Target, ribosomal protein eL30 from the obscura group: MDIFNARLAEVINSGEYFVGFNETLKAMRKGMAKLVIIADDTNVGMKADIEKQAKSKKVEVLVFAGTVQELGRACGKSFTVSCMTITDPMAAGIICSLVDGF

Starting antibody Fv: VH: EVQLQQFGAELVKPGASVKISCKASGYTFTKFDIDWVKQSHGKSLEWIGDIDPDDGKTVYNQKFKGKATLTVDKSSSTAYMELRSLTSEDTAIYYCARLELLVPPHWGQGTSVTVSS VL: DIVMTQSPSSLSVSAGEKVTMSCKSSQSFSIIPLFRSPFAWYQQKPGQPPKLLISGASRRQSGVPDRFTGSGSGTDFTLTISSVQAEDLAVYYCQNYRKNRITFGAGTKLELK

Here is the predicted structure of the unmutated complex.
């Protein structure tokens, strides 16, 4: 949706995000992660690790309806992104509201 | 191959308790949460709760708090559900399933619990 | 709690026909198209556990034939079988899996004439 692309672009421009599996886990452990986004085709073992940590830290997880290549492009990267995390609580809250149908 | 083994059937009297098991194999038991689902006579499916086998933390459907208790034994790769104070409304098939991002592609065959006087 | 209302409760069709069944949630899942809806479909045959067919409203599980198509958003979700075969006789359940608000529909029974 054009609205989501605009919101993601705002996050990318702000620099309040991390990309990658290890960086996402680290951000969750530090309490910095406010929202986690996982690509649809991310490895099952990685999905399990993210889900467990997100559940433990009470961080929302959304599944991006695209490949690791497509999520990488959505983040403005030339490489694949298996998952990412948004650290801005305002941006994370707005994206979750769009998911819940406000 | 991922397998969740559940046993047979339980016939129990009202007021009693029953503990049913779900033995996992073919994967690292502590890596995935185990989900429990009730299927009442007449087609209803109800989520009971899930348990993280690594640390034993549980999440329950509020409807089943006080009725169901979920536990695990890591050494035997087995999940358990205890149902207490049984009534005829607890007569159902109870499934365990392994969660992958909150949906379970792998299910046990179910344990039939019948509560009768 | 989120109520999932399935319709119709049963369907009787001829082999080869297209079948559409509906599931409506009491709360909207107005997911922007870039995210998967927390919505699933299961098939259950007599004496068997439920089989996950579709997650994320439209993602087919491995081994599920292409004739099964999930669609929908917001409150309205649909499972379509493009050409029903004898092995498709089952009860079909929808599910929302939004965190601690997991609920199932009452099911749609599919029968062949």

Numbering is sequential along each chain. The heavy chain faces a charged target helix carrying Asp49, Glu51, Lys52 and Lys55. Light-chain CDR-L1 covers a hydrophobic patch around target Phe4, Leu62 and Val99, while light-chain arginines reach target Asp40, Glu60 and Asp100. All structures and binding outcomes here are computed, not measured.

## Design 1

Light-chain Arg36Lys replaces an arginine that salt-bridges target Asp40 and shares a backbone hydrogen bond with target Val63. Our model estimates that binding hardly changes, so the parent sequence stays. Lysine keeps both interactions, suggesting that either positive side chain serves.

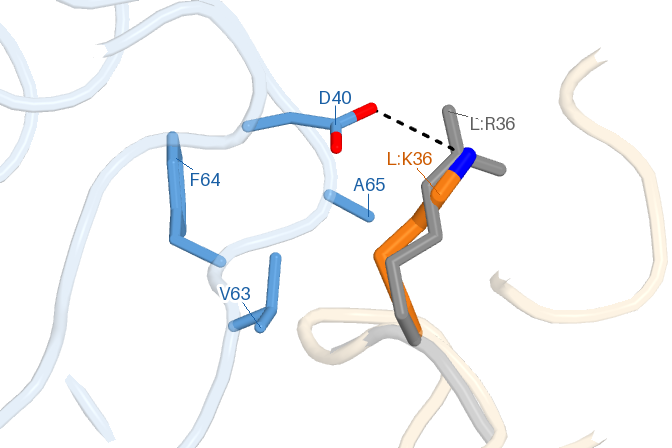
Light-chain Arg36Lys, old side chain gray and new orange, with target Asp40, Val63 and Ala65 in blue. Only one of the repeated predictions is pictured each time, with dashes for its possible hydrogen bonds; the text follows the consensus of the predictions, so the two can differ.

## Design 2

Heavy-chain Glu100Arg and Leu102Gly accompany light-chain Phe35Ser. The glutamate touches target Val44, the leucine grazes target Glu51, and the phenylalanine fills the hydrophobic patch. Predicted binding is far weaker, and no reliable complex emerges. Losing hydrophobic cover may contribute, but the mutations are not separated.

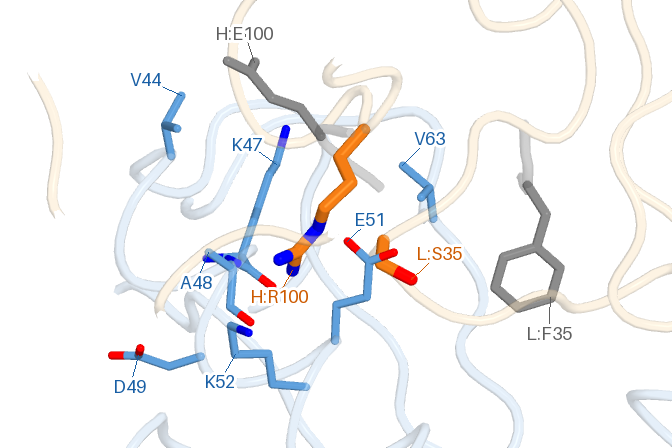
Light-chain Phe35Ser and heavy-chain Glu100Arg overlaid on the parent's pose, with target Val44, Glu51 and Val63.

## Design 3

Heavy-chain Lys31Leu replaces a salt-bridge partner of target Asp49, and light-chain Ile32Met alters a contact with target Phe4 and Leu98. Together they are predicted to strongly disfavor binding. The binder's placement is uncertain, though leucine's inability to pair with an acid is one plausible cause.

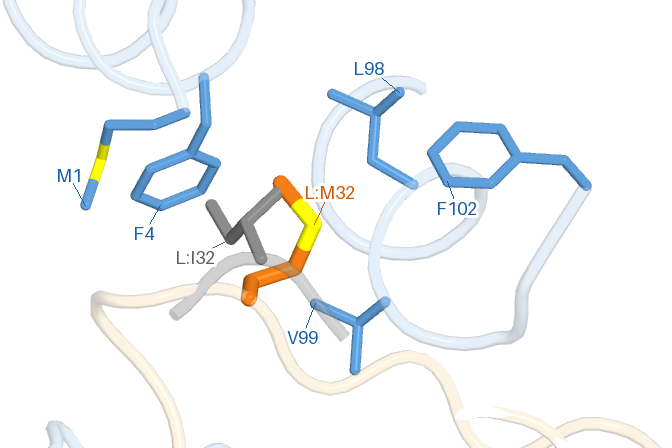
Light-chain Ile32Met with target Phe4, Leu98 and Val99.

## Design 4

Light-chain Ile32Leu and Leu34Tyr change two residues resting on target Phe4. In prediction, this set roughly matches the parent sequence and is not kept. The tyrosine hydrogen-bonds to target Asn5 while the new leucine loses target Phe4, so gain and loss may cancel.

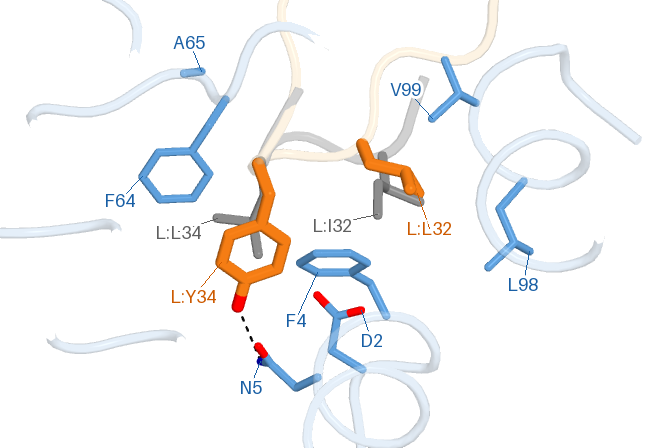
Light-chain Ile32Leu and Leu34Tyr with target Phe4, Asn5 and Leu98.

## Design 5

Heavy-chain Leu102Ile joins light-chain Arg59Asp and Lys99Glu. The leucine brushes target Glu51, the arginine pairs with target Asp40, and the lysine has no stable partner. Our model estimates greatly diminished binding and cannot place the binder reliably. Two new acids near acidic target residues may cause repulsion.

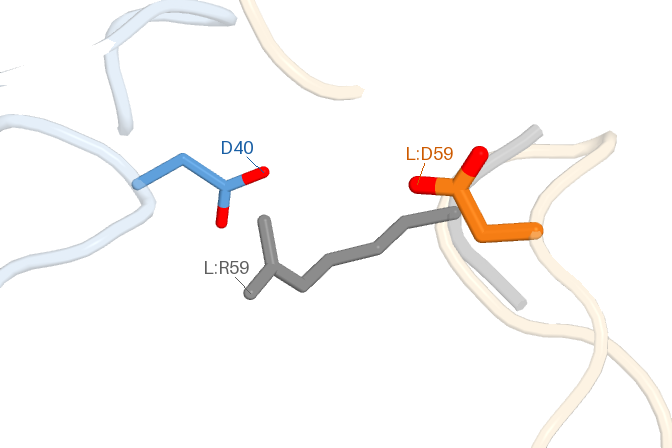
Light-chain Arg59Asp with target Asp40.

## Design 6

Heavy-chain Glu100Tyr alters a contact with target Val44, and light-chain Arg98Lys replaces the arginine bridging target Glu60 and Asp100. Computed binding is much weaker, with no dependable structure. Tyrosine may crowd the helix, or lysine may fail to span both acids.

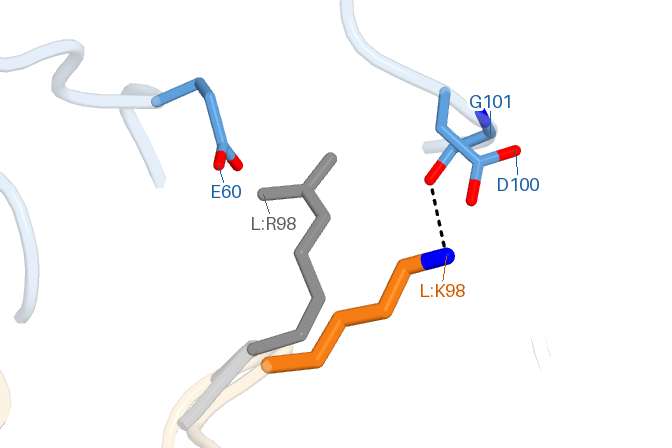
Light-chain Arg98Lys with target Glu60 and Asp100.

## Design 7

Heavy-chain Lys31Arg comes with light-chain Lys99Arg. The first lysine contacts target Gly45, Ala48 and Asp49, while the second makes no lasting contact. The mutations are predicted to favor binding, and both enter the parent sequence.

Heavy-chain Arg31 keeps the salt bridge to target Asp49, and light-chain Arg99 gains bridges to target Glu60 and Asp100. Arginine's broad charged group may explain this, though neither mutation is tested alone.

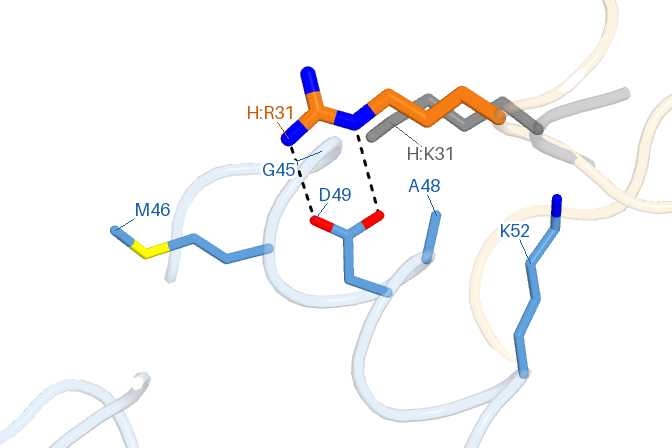
Heavy-chain Lys31Arg with target Gly45, Ala48 and Asp49.

## Design 8

Light-chain Arg36Asn and Arg98Leu replace partners of target Asp40 and of target Glu60 and Asp100, respectively. This set falls far below the parent sequence in predicted binding. No trustworthy pose results, but losing positive charge at both acidic sites is a likely reason.

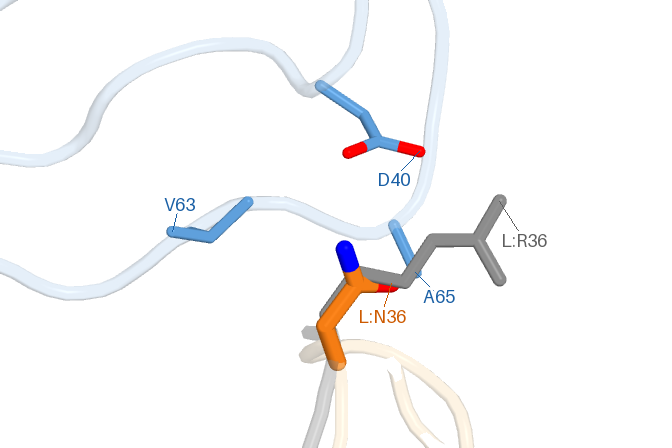
Light-chain Arg36Asn with target Asp40, Val63 and Ala65.

## Design 9

Light-chain Ser28Phe replaces a serine skimming target Asp100, and light-chain Phe35Leu replaces the ring in the hydrophobic patch. Our model estimates that they boost binding, and both are carried forward. The new phenylalanine rests on target Gly101, while leucine covers less of the patch but retains target Phe4, Leu62 and Val99. Added packing at the edge may help, although the contributions remain unresolved.

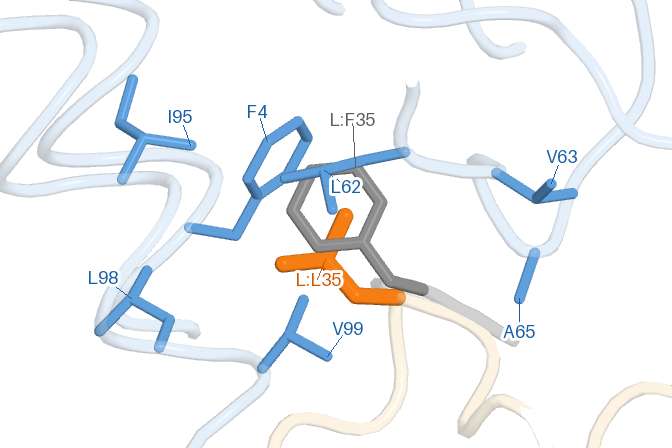
Light-chain Phe35Leu with target Phe4, Leu62 and Val99.

## Design 10

Heavy-chain Asp33Tyr replaces an acid paired with target Lys55 and close to target Glu51. Light-chain Arg98His replaces a partner of target Glu60 and Asp100. Binding is expected to be weaker. Tyrosine lies against target Lys52 and Lys55, and histidine scarcely reaches target Asp100. The lost salt bridges probably outweigh the gains, including a bridge from heavy-chain Asp54 to target Lys52.

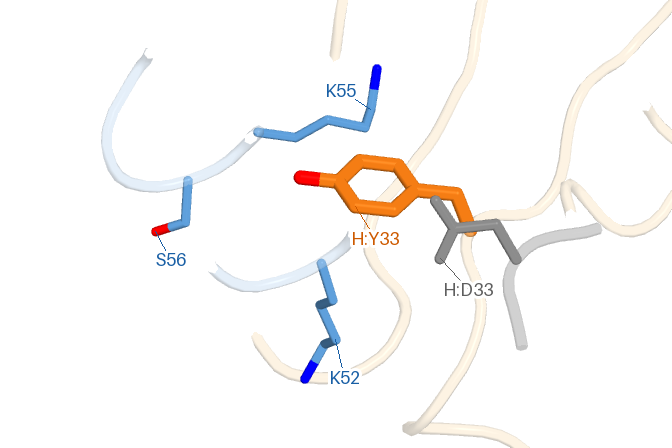
Heavy-chain Asp33Tyr with target Lys52 and Lys55.

## Design 11

Light-chain Pro38Leu changes a proline in faint contact with target Val99. The mutation disfavors binding in the model. Leucine finds no stable partner, and heavy-chain Glu100 leaves target Val44 and approaches the like-charged target Glu51. Proline may therefore support a loop shape that positions the wider interface.

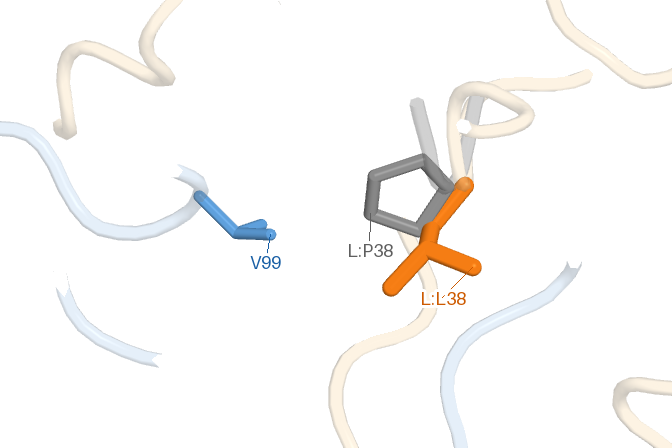
Light-chain Pro38Leu with target Val99.

## Design 12

Heavy-chain Glu100Ser shortens the residue touching target Val44. It is predicted to outperform the parent sequence and is adopted. Serine hydrogen-bonds to target Glu51, and heavy-chain Leu102 settles against target Ile38, Lys47 and Val61. A small, neutral hydroxyl probably suits the nearby acid and lets the loop repack.

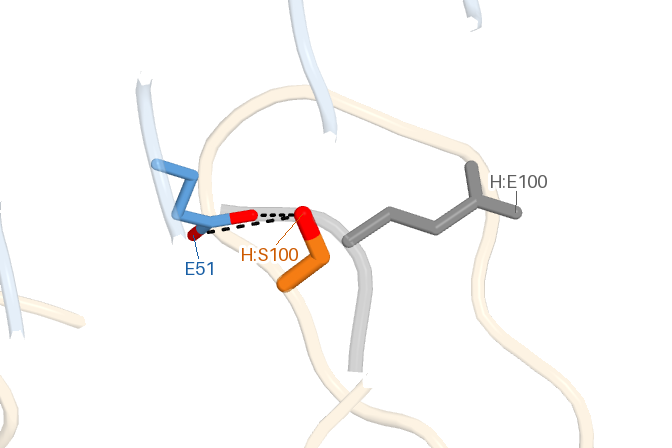
Heavy-chain Glu100Ser with target Glu51, the earlier binder overlaid on the new pose.

## Design 13

Light-chain Ser30Asn changes a residue whose backbone hydrogen-bonds to that of target Val99. Our model estimates essentially unchanged binding, and the parent sequence stays. Asparagine keeps that bond and adds one to target Leu98's backbone, perhaps offset by its neighbors' lost packing on target Phe4 and Val99.

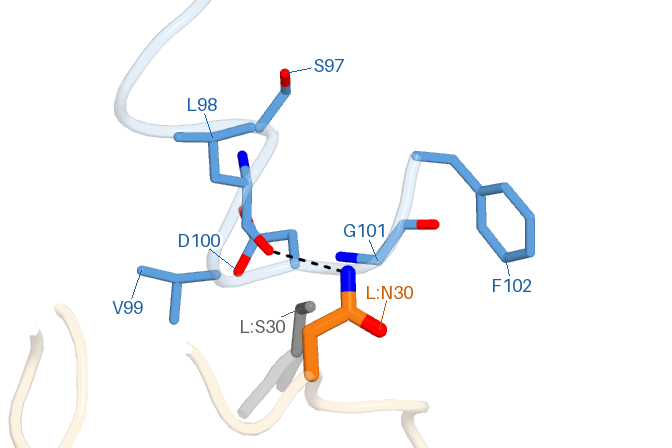
Light-chain Ser30Asn with target Leu98, Val99 and Gly101.

## Design 14

Heavy-chain Arg31Lys and light-chain Leu35Phe restore starting residues. The arginine contacts target Gly45 and Asp49, and the leucine target Phe4 and Leu62. Predicted binding is about the same, so neither is adopted here. Lysine keeps the salt bridge, and phenylalanine covers more of the patch while its neighbors lose contacts. Both positions seem to tolerate either residue, unless opposing effects cancel.

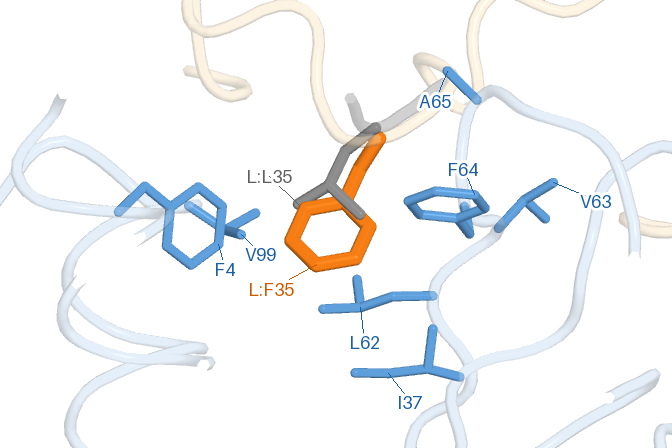
Light-chain Leu35Phe with target Phe4, Ile37, Leu62 and Phe64.

## Design 15

Light-chain Ser30Ala trims a residue touching target Val99, and light-chain Ile32Val one touching target Phe4 and Leu98. Their modelled influence is roughly neutral, leaving the parent sequence in place. Alanine keeps the backbone bond to target Val99 and valine still meets target Leu98, so the packing they lose appears dispensable.

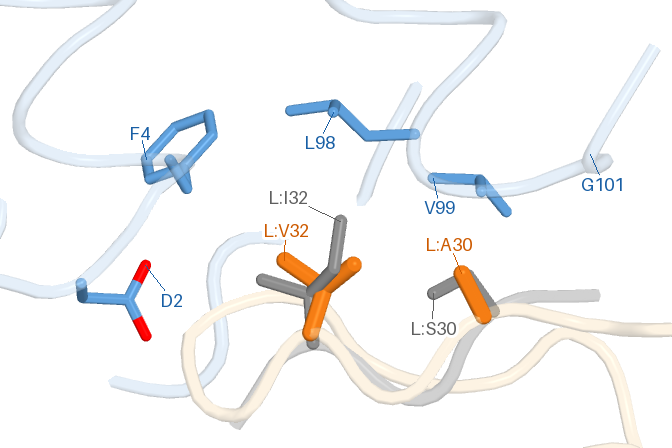
Light-chain Ser30Ala and Ile32Val with target Phe4, Leu98 and Val99.

## Design 16

Heavy-chain Thr30Ser and Arg31Lys accompany light-chain Ile32Thr. The old threonine's backbone bonds to target Lys52, the arginine contacts target Gly45 and Asp49, and the isoleucine touches target Phe4 and Leu98. This set surpasses the parent sequence in predicted binding and is kept.

The links to target Lys52 and Asp49 persist. Light-chain Thr32 retains the packing and hydrogen-bonds to target Asp2, while light-chain Phe29 and Ile31 gain backbone bonds to target Val99 and Leu98. Threonine's mixed polar and nonpolar character may suit the patch's rim, but its effect is not isolated.

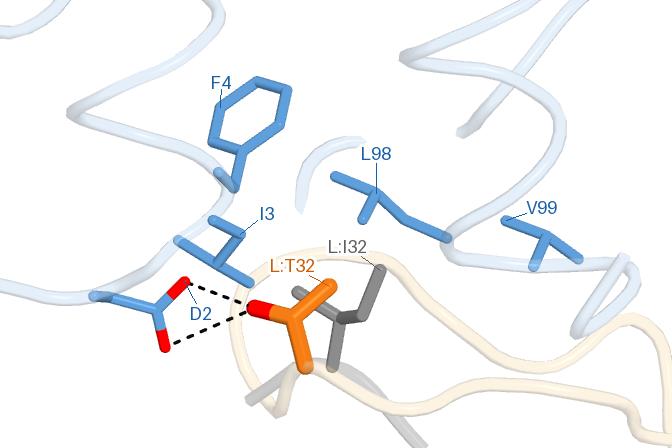
Light-chain Ile32Thr with target Asp2, Phe4 and Leu98.

## Final sequence and design lessons

Design 16 is the best overall, with predicted binding far above the start: VH: EVQLQQFGAELVKPGASVKISCKASGYTFSKFDIDWVKQSHGKSLEWIGDIDPDDGKTVYNQKFKGKATLTVDKSSSTAYMELRSLTSEDTAIYYCARLSLLVPPHWGQGTSVTVSS VL: DIVMTQSPSSLSVSAGEKVTMSCKSSQFFSITPLLRSPFAWYQQKPGQPPKLLISGASRRQSGVPDRFTGSGSGTDFTLTISSVQAEDLAVYYCQNYRRNRITFGAGTKLELK

It carries heavy-chain Thr30Ser and Glu100Ser, and light-chain Ser28Phe, Ile32Thr, Phe35Leu and Lys99Arg.

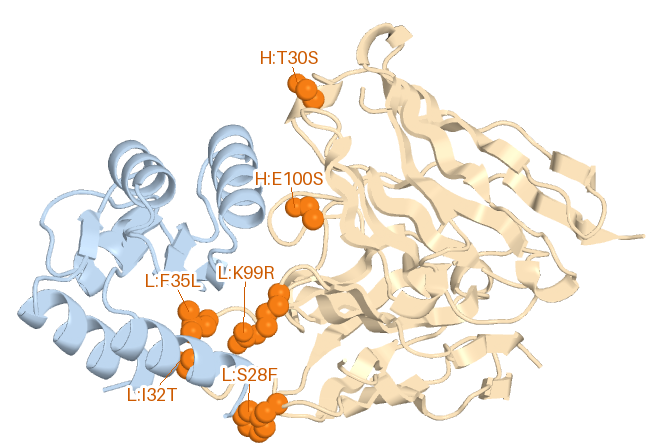
The final complex, target pale blue and binder pale orange, with side chains changed from the start as orange spheres.

The predictions favor a hydrophobic center flanked by matched charges. Light-chain position 35 takes leucine or phenylalanine against target Phe4 and Leu62, within a loop anchored by backbone hydrogen bonds. Light-chain Phe28 and Thr32 belong to favored combinations at its edges. Positive side chains suit light-chain positions 36 and 59, facing target Asp40, and arginines suit light-chain 98 and 99, facing target Glu60 and Asp100.

On the heavy chain, the favored designs keep lysine or arginine at 31 for target Asp49, and aspartates at 33, 50 and 52 for target Lys52 and Lys55. The clearest single predicted gain is a small, polar serine at heavy-chain 100, with Leu102 of the same loop packing alongside.

The predictions disfavor leucine in place of light-chain Pro38. Combined mutations also argue, less directly, against removing or reversing the paired charges, placing bulky residues at heavy-chain 100, or making light-chain 35 small and polar.